Shaping a minibinder against a bacterial Hsp90 ATPase activator homologue

A loop tyrosine is the most distinctive residue of this site, with side chains from two of the binder's helices gathered around it. The target is a bacterial Activator of Hsp90 ATPase homologue 1/2-like C-terminal domain-containing protein, and the binder has 81 residues. Every structure and binding effect described here is computed, not measured.

Target sequence: MNTNISRITINAPAAQVWNAITQPELVKQWQYGTDLITSWQAGSPIIFRNEWEGKIFEQKGTVFEFVPYSLVRYTLFAPRPDLEDAPENYLTMIYQLQETNGQTTLSIIQNDPRPRLEPATSESESTDESENSVLTALKQLVEG

Starting binder: SKKEKVEEAFKIMKRIFRRYLKGYKKKELDEYVDFANKIILSALVKRDPGLLDRKSPKELAEILRKHAANFPPAFADLKSN

Here is the predicted structure of the unmutated complex.
């Protein structure tokens, strides 16, 4: 099991951050043109779909928790040529929001049980924004 | 040229993927990596039109590797921080 935590503070109320991470039309803008397909009902499917030159790439899973303005939990499998579509190869994705003083801290937690492509020794956490970070794109969308 | 720069960056990315995967067809992996990287790069250039002018192939590959950890999630295995 390998845990990856990405964290960003966005100068906006939790409701605005929540909309940006849960509404398909907004997700498409910050997440590489991805089509999010889900009802967000616990037990229902969730699909992230991309298309490029007629080819379709889908990541799929199941929604487990959806607590407005606070928490999302779902599982996710992205096709990988060396891995079967089997329960042991699904990630658990968690979004957590905490609002303080008109700002919202978003944590995206990935729990990955899959065999690693290269050695990793511990959980990692990043609070740094970079010029090319996908979370920077989310922040710009919400704040801008 | 910008095309040659992108092709070299993708070549670097494919070498990274091949190093750590065993027992599968390399052609399928290469196509998969190219597909994912095209999606990521298209989004990055839309946000920063001058990106390709400023970055070397090696720098582009490193940027793509960092984004691969977040898109698609399957590439989280490439994170080496």
């Amino acid at each position: 099991m390998n845990t990856n935590i990405s964290r960003i503070t966005i100068n906006a109320p939790a409701a605005q951050v929540w909309n940006a991470i849960t509404q398909p039309e907004l997700v498409k803008q910050w997440q590489y043109g991805t089509d999010l397909i889900t009802s967000w009902q616990a037990g229902s499917p969730i699909i992230f779909r991309n298309e490029w030159e007629g080819k379709i790439f889908e990541q799929k899973g199941t929604v487990f928790e959806f607590v407005p303005y606070s928490l999302v939990r779902y599982t996710l499998f992205a096709p990988r040529p060396d891995l079967e579509d089997a329960p042991e190869n699904y990630l658990t994705m968690i979004y957590q929001l905490q609002e303080t003083n008109g700002q919202t801290t978003l944590s995206i937690i990935q729990n990955d049980p899959r065999p690693r492509l290269e050695p990793a020794t511990s959980e990692s956490e990043s609070t740094d924004e970079s010029e090319n970070s996908v979370l920077t794109a989310l922040k710009q969308l919400v704040e801008g | 040229s910008k095309k040659e720069k992108v092709e070299e960056a993708f070549k670097i990315m494919k070498r990274i993927f091949r190093r750590y995967l065993k027992g599968y067809k390399k052609k399928e992996l290469d196509e998969y990596v190219d597909f994912a990287n095209k999606i990521i790069l298209s989004a990055l250039v839309k946000r920063d039109p001058g990106l390709l002018d400023r970055k070397s192939p090696k720098e582009l590959a490193e940027i793509l590797r960092k984004h691969a950890a977040n898109f698609p999630p399957a590439f989280a295995d490439l994170k080496s921080n």

Each step makes replacements in the best design so far and is compared with it.

Step 1. Binder Ile39, in helix 2, rests against target Tyr32, Asn50 and Trp52. What does I39Y do?

Result: Predicted affinity falls, and Ile39 stays. The variant cannot be placed reliably on the target, so crowding by the larger ring is only a possible explanation.

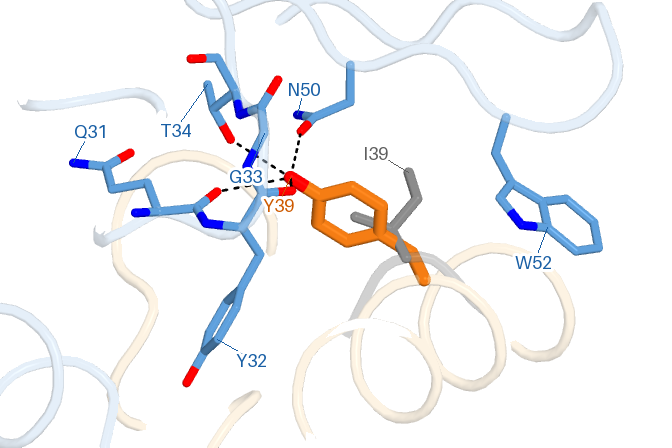
I39Y near target Tyr32, Asn50 and Trp52, with the old side chain gray, the new one orange and target residues blue. Only one of the repeated predictions is pictured each time, with dashes for its possible hydrogen bonds; the text counts only contacts that most of the models share.

Step 2. Binder Ala76, in helix 4, grazes target Gln110, Asp112 and Arg114. How does A76S fare?

Result: Predicted affinity is about the same. Serine hydrogen-bonds to target Arg114, perhaps only repaying the cost of shedding water. Alanine is kept.

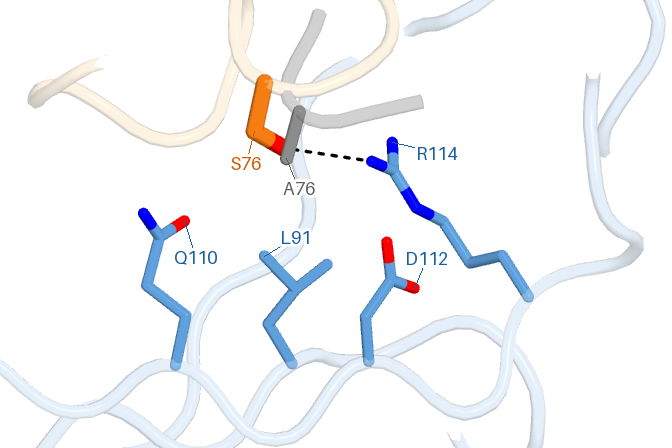
A76S near target Gln110, Asp112 and Arg114.

Step 3. In the same helix, binder Ala74 lightly touches target Ala78, Arg80 and Arg114. What follows from A74S?

Result: The predicted effect is neutral, so Ala74 remains. The binder shifts, gaining a backbone hydrogen bond to target Gln59 while its Pro73 loses contact with that residue, possibly an even trade.

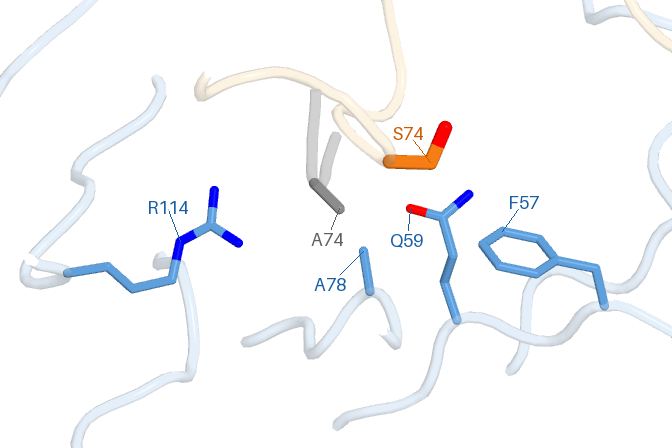
A74S near target Gln59, Ala78 and Arg114.

Step 4. Binder Phe35, in helix 2, contacts target Glu51, Trp52, Lys55 and Phe57, and binder Pro72, in a loop, meets target Phe57 and Gln59. What do F35L and P72D do together?

Result: Predicted affinity rises, and both are carried forward. Leucine keeps the old contacts except Glu51, while aspartate only brushes the target. A smaller hydrophobic group may fit better, or an acid may suit the nearby target arginines, but neither replacement is tested alone.

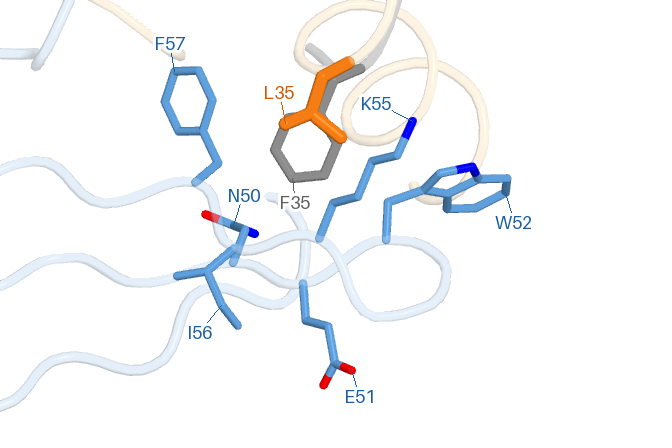
F35L near target Trp52, Lys55 and Phe57.

Step 5. Binder Lys38, in helix 2, lies against target Trp52. How does K38M compare?

Result: Predicted affinity is essentially unchanged, and lysine stays. Methionine lies on the same ring, suggesting that this contact depends on the nonpolar chain more than the charge.

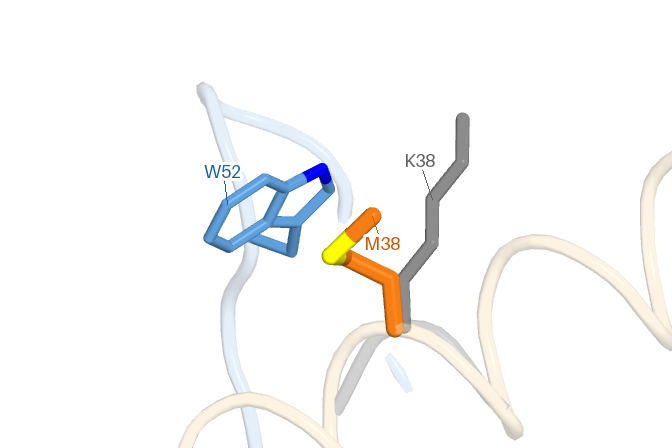
K38M beside target Trp52.

Step 6. Binder Tyr20, in helix 1, now skims target Glu118, and binder Ile39 contacts target Asn50 and Phe57. What comes of Y20R with I39H?

Result: The pair is expected to reduce affinity and is dropped. Arginine forms a salt bridge with target Glu118, and histidine hydrogen-bonds to target Trp52 and the Tyr32 backbone. However, the binder shifts and loses packing elsewhere on target Pro81 and Tyr32. Together with step 1, this hints that position 39 prefers an aliphatic side chain, though Y20R may contribute.

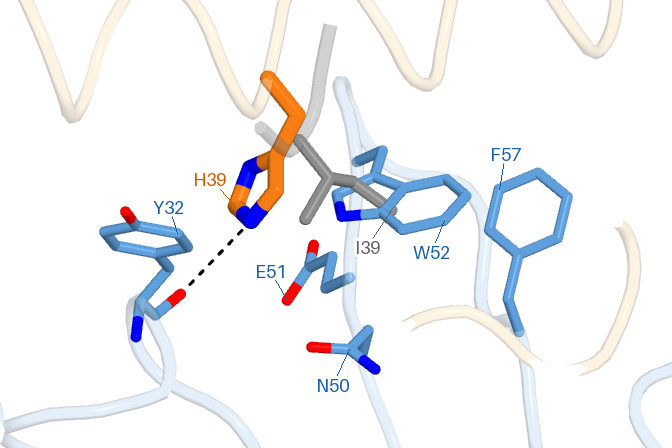
I39H near target Tyr32, Asn50, Trp52 and Phe57.

Step 7. Binder His67, in helix 3, hydrogen-bonds to target Tyr32 and the Asn132 backbone, while binder Asp72 brushes target Phe57, Gln59 and Ala78. What do H67F and D72S do?

Result: Predicted affinity is lower, and neither is kept. In a shifted pose, phenylalanine contacts target Tyr32 and Val134, and serine hydrogen-bonds to target Gln59. The loss of histidine's hydrogen bonds or of aspartate's charge could be responsible.

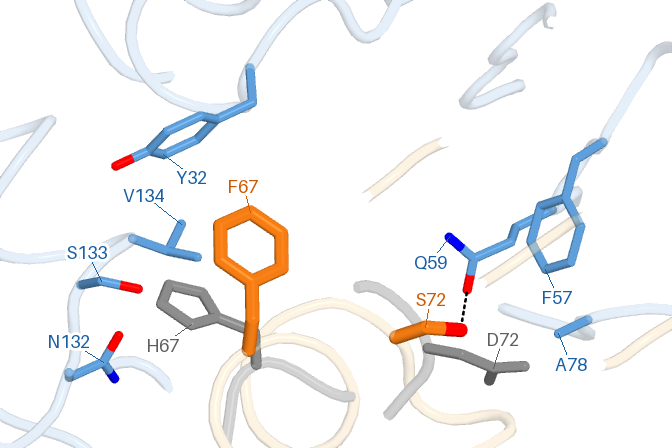
H67F and D72S near target Tyr32, Gln59 and Val134.

Step 8. Binder Lys22, in a loop, has no lasting target contact, and binder Arg47, in helix 2, leans on target Ala137. How do K22R and R47P fare?

Result: Predicted affinity falls steeply, and both are discarded. No dependable pose emerges. Proline lacks the backbone NH used in helical hydrogen bonding, making R47P the likelier cause, although it is not isolated.

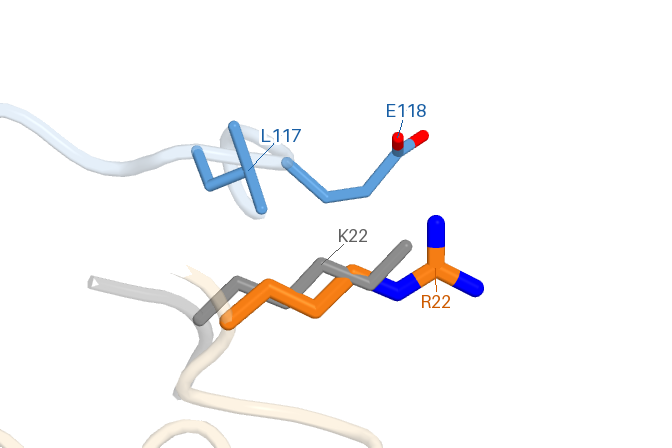
K22R with target Leu117 and Glu118.

Step 9. Binder Ala43, in helix 2, touches target Tyr32, and binder Pro73, in helix 4, sits against target Leu76, Leu91, Met93 and Gln110. What happens with A43G and P73G?

Result: Predicted affinity holds about level, and the pair is not adopted. Both positions give up packing, but the binder shifts and its Gly73 makes a backbone hydrogen bond to target Gln59, which may compensate.

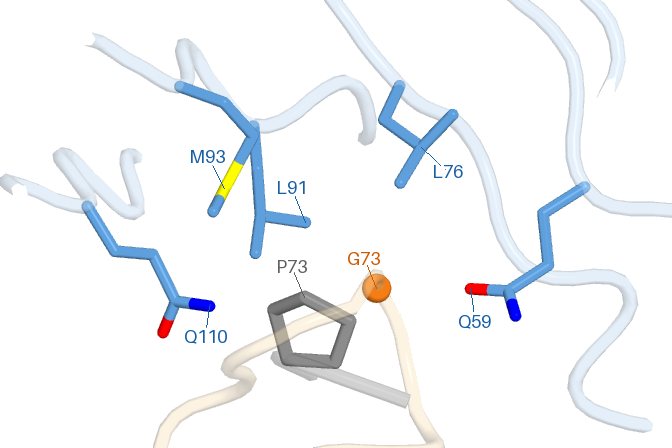
P73G near target Gln59, Leu76, Leu91 and Met93.

Step 10. Binder Ser80, in the terminal loop, makes no steady contact with the target. What does S80D do?

Result: Predicted affinity is much higher, and Asp80 joins the best design so far. It has no steady contact either, but the pose shifts: binder Tyr20 hydrogen-bonds to target Glu118, and binder Leu21 and Tyr24 meet target Leu117 and Pro81, while some other contacts lapse. The effect appears indirect, and the contacts do not reveal how aspartate causes it.

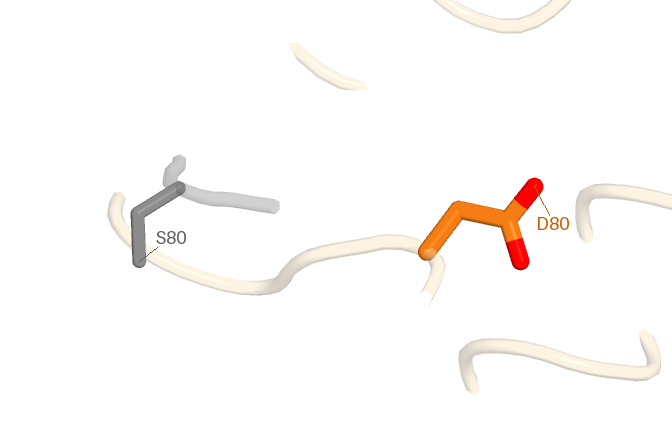
S80D, with the old binder laid onto the new pose and no target residue close enough to draw.

Step 11. Binder Tyr24, in a loop, rests on target Pro81 and Asp82. How does Y24V compare?

Result: The predicted effect is positive, and Val24 is retained. Valine keeps both contacts, while binder Leu21, Tyr32 and Asp72 gain packing along target Pro79 to Pro81. The smaller side chain may let this target loop settle closer.

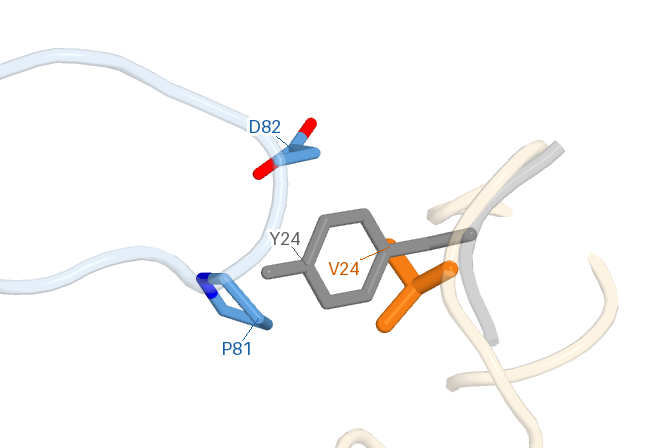
Y24V beside target Pro81 and Asp82.

Step 12. Binder Pro73 now contacts target Leu91 and Gln110. What follows from P73R?

Result: Predicted affinity is far lower, so proline stays. Arginine reaches target Leu76, Met93 and Gln110 and makes a backbone hydrogen bond to Arg114, but contacts elsewhere with target Tyr32 and Arg80 are lost. Since glycine is tolerated in step 9, a bulky, charged group on this largely nonpolar patch is a likelier cause than the loss of proline.

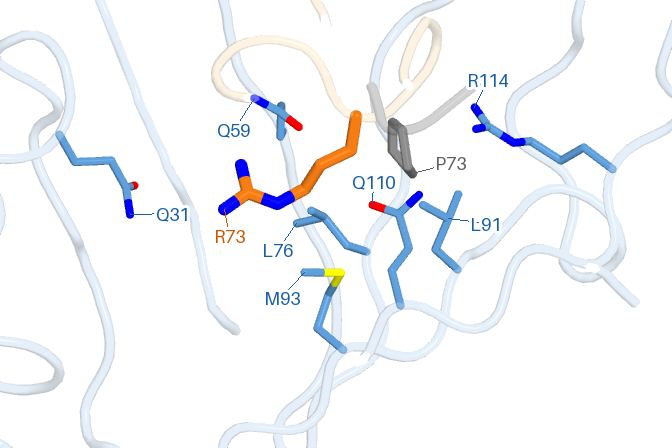
P73R near target Leu76, Met93, Gln110 and Arg114.

Step 13. Binder Ala36, in helix 2, only just reaches target Phe57. What does A36L do?

Result: This replacement is expected to enhance affinity and is carried forward. Leucine packs against the ring, plausibly filling space that alanine leaves empty. Binder Arg47 also gains a hydrogen bond to the target Gln31 backbone.

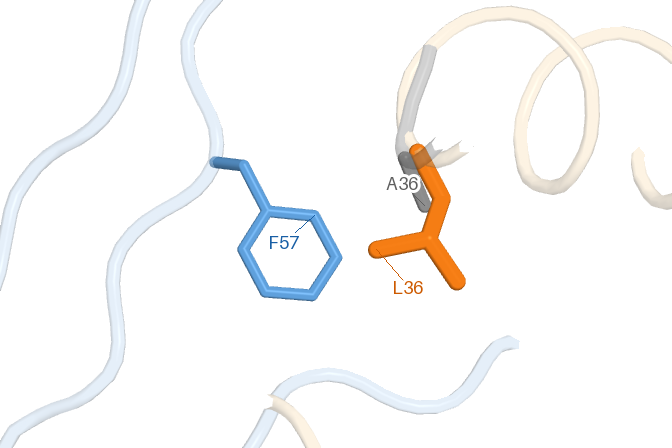
A36L beside target Phe57.

Step 14. Binder Asp77, in helix 4, forms a salt bridge with target Arg116, hydrogen-bonds to the Leu117 backbone and touches Glu118. How does D77A fare?

Result: Predicted affinity scarcely moves, and Asp77 stays. Alanine merely grazes target Leu117 and Glu118, so the lost polar bonds may be worth little in competition with water.

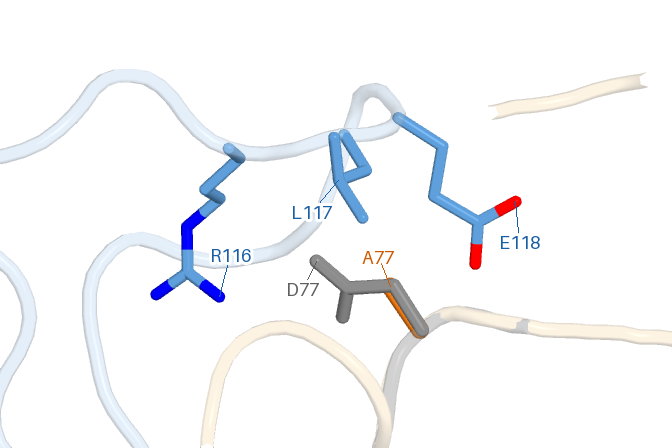
D77A near target Arg116, Leu117 and Glu118.

Step 15. Binder His67 hydrogen-bonds to target Tyr32 and Ser133. Binder Phe71, also in helix 3, contacts target Tyr32 and Phe57 and makes a backbone hydrogen bond to Gln59. What comes of H67W with F71Y?

Result: The predicted effect is neutral, and neither is adopted. Tryptophan lies against target Tyr32 and Val134, while tyrosine keeps the Phe57 and Gln59 contacts. Histidine's hydrogen bonds thus seem replaceable here, perhaps by broader packing.

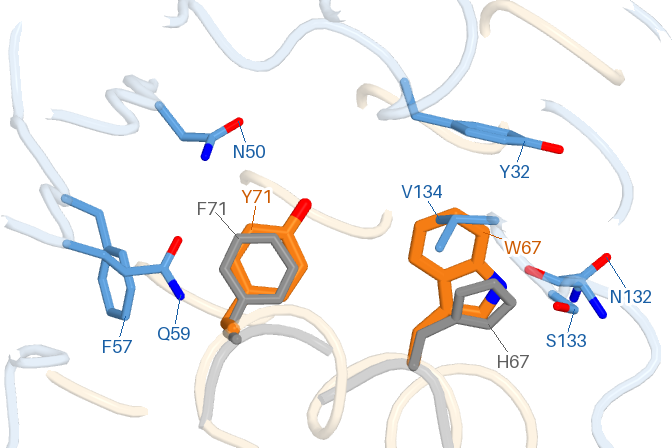
H67W and F71Y near target Tyr32, Phe57, Gln59 and Val134.

Step 16. Binder Asp77 still engages target Arg116, Leu117 and Glu118. What happens with D77E?

Result: Predicted affinity is about the same, leaving aspartate in place. Glutamate gives up those contacts and lies against the like-charged target Glu125, again suggesting that this position contributes little.

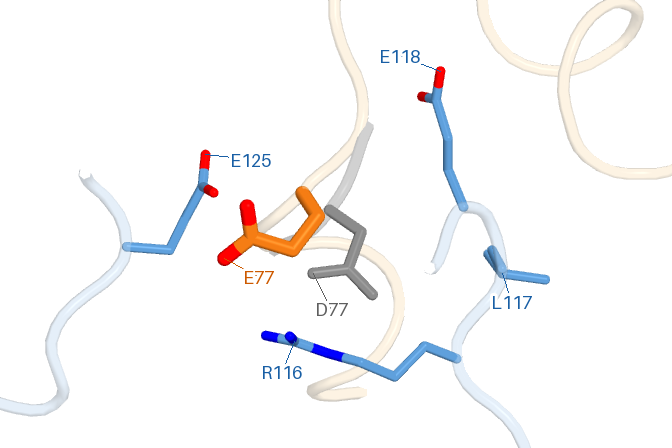
D77E near target Arg116, Glu118 and Glu125.

Step 17. Binder Lys38 still rests on target Trp52. What does K38I do?

Result: No clear change in affinity is predicted, and lysine remains. Isoleucine keeps the ring contact, as methionine does, so several kinds of carbon chain appear to serve.

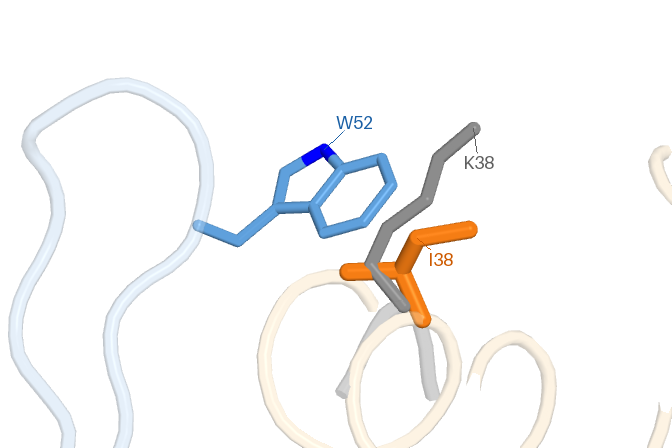
K38I beside target Trp52.

The best design overall carries Y24V, F35L, A36L, P72D and S80D. Its predicted affinity is much higher than that of the start, and its interface is modelled with confidence.

Final binder: SKKEKVEEAFKIMKRIFRRYLKGVKKKELDEYVDLLNKIILSALVKRDPGLLDRKSPKELAEILRKHAANFDPAFADLKDN

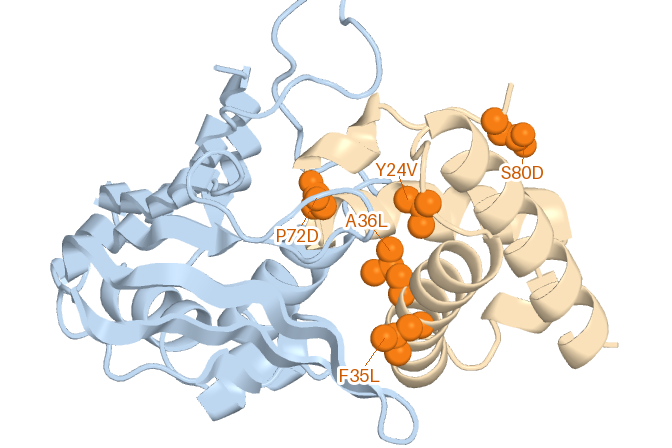
The whole final complex, with the target pale blue, the binder pale orange and side chains that differ from the start as orange spheres.

The predictions favor an aliphatic face on binder helix 2, with Leu35, Leu36, Ile39 and Ile40 covering target Trp52, Phe57 and Tyr32, and binder Arg47 bonding to the target backbone from Gln29 to Gln31. Binder His67, Asn70 and Phe71 also surround target Tyr32, although tryptophan at 67 with tyrosine at 71 does about as well. The target loop around Pro81 suits a compact Val24 alongside binder Leu21 and Tyr32.

They also favor the design with acids at binder positions 72 and 80. Asp72 ends up in salt bridges with target Arg80 and Arg114, though it is never tested alone, and Asp80 helps without steady contact. Binder positions 38, 74, 76 and 77 tolerate the replacements tried. The predictions argue against tyrosine at 39 and arginine at 73, where a small, uncharged residue seems to fit. On the weaker evidence of paired replacements, they also discourage histidine at 39 and proline at 47.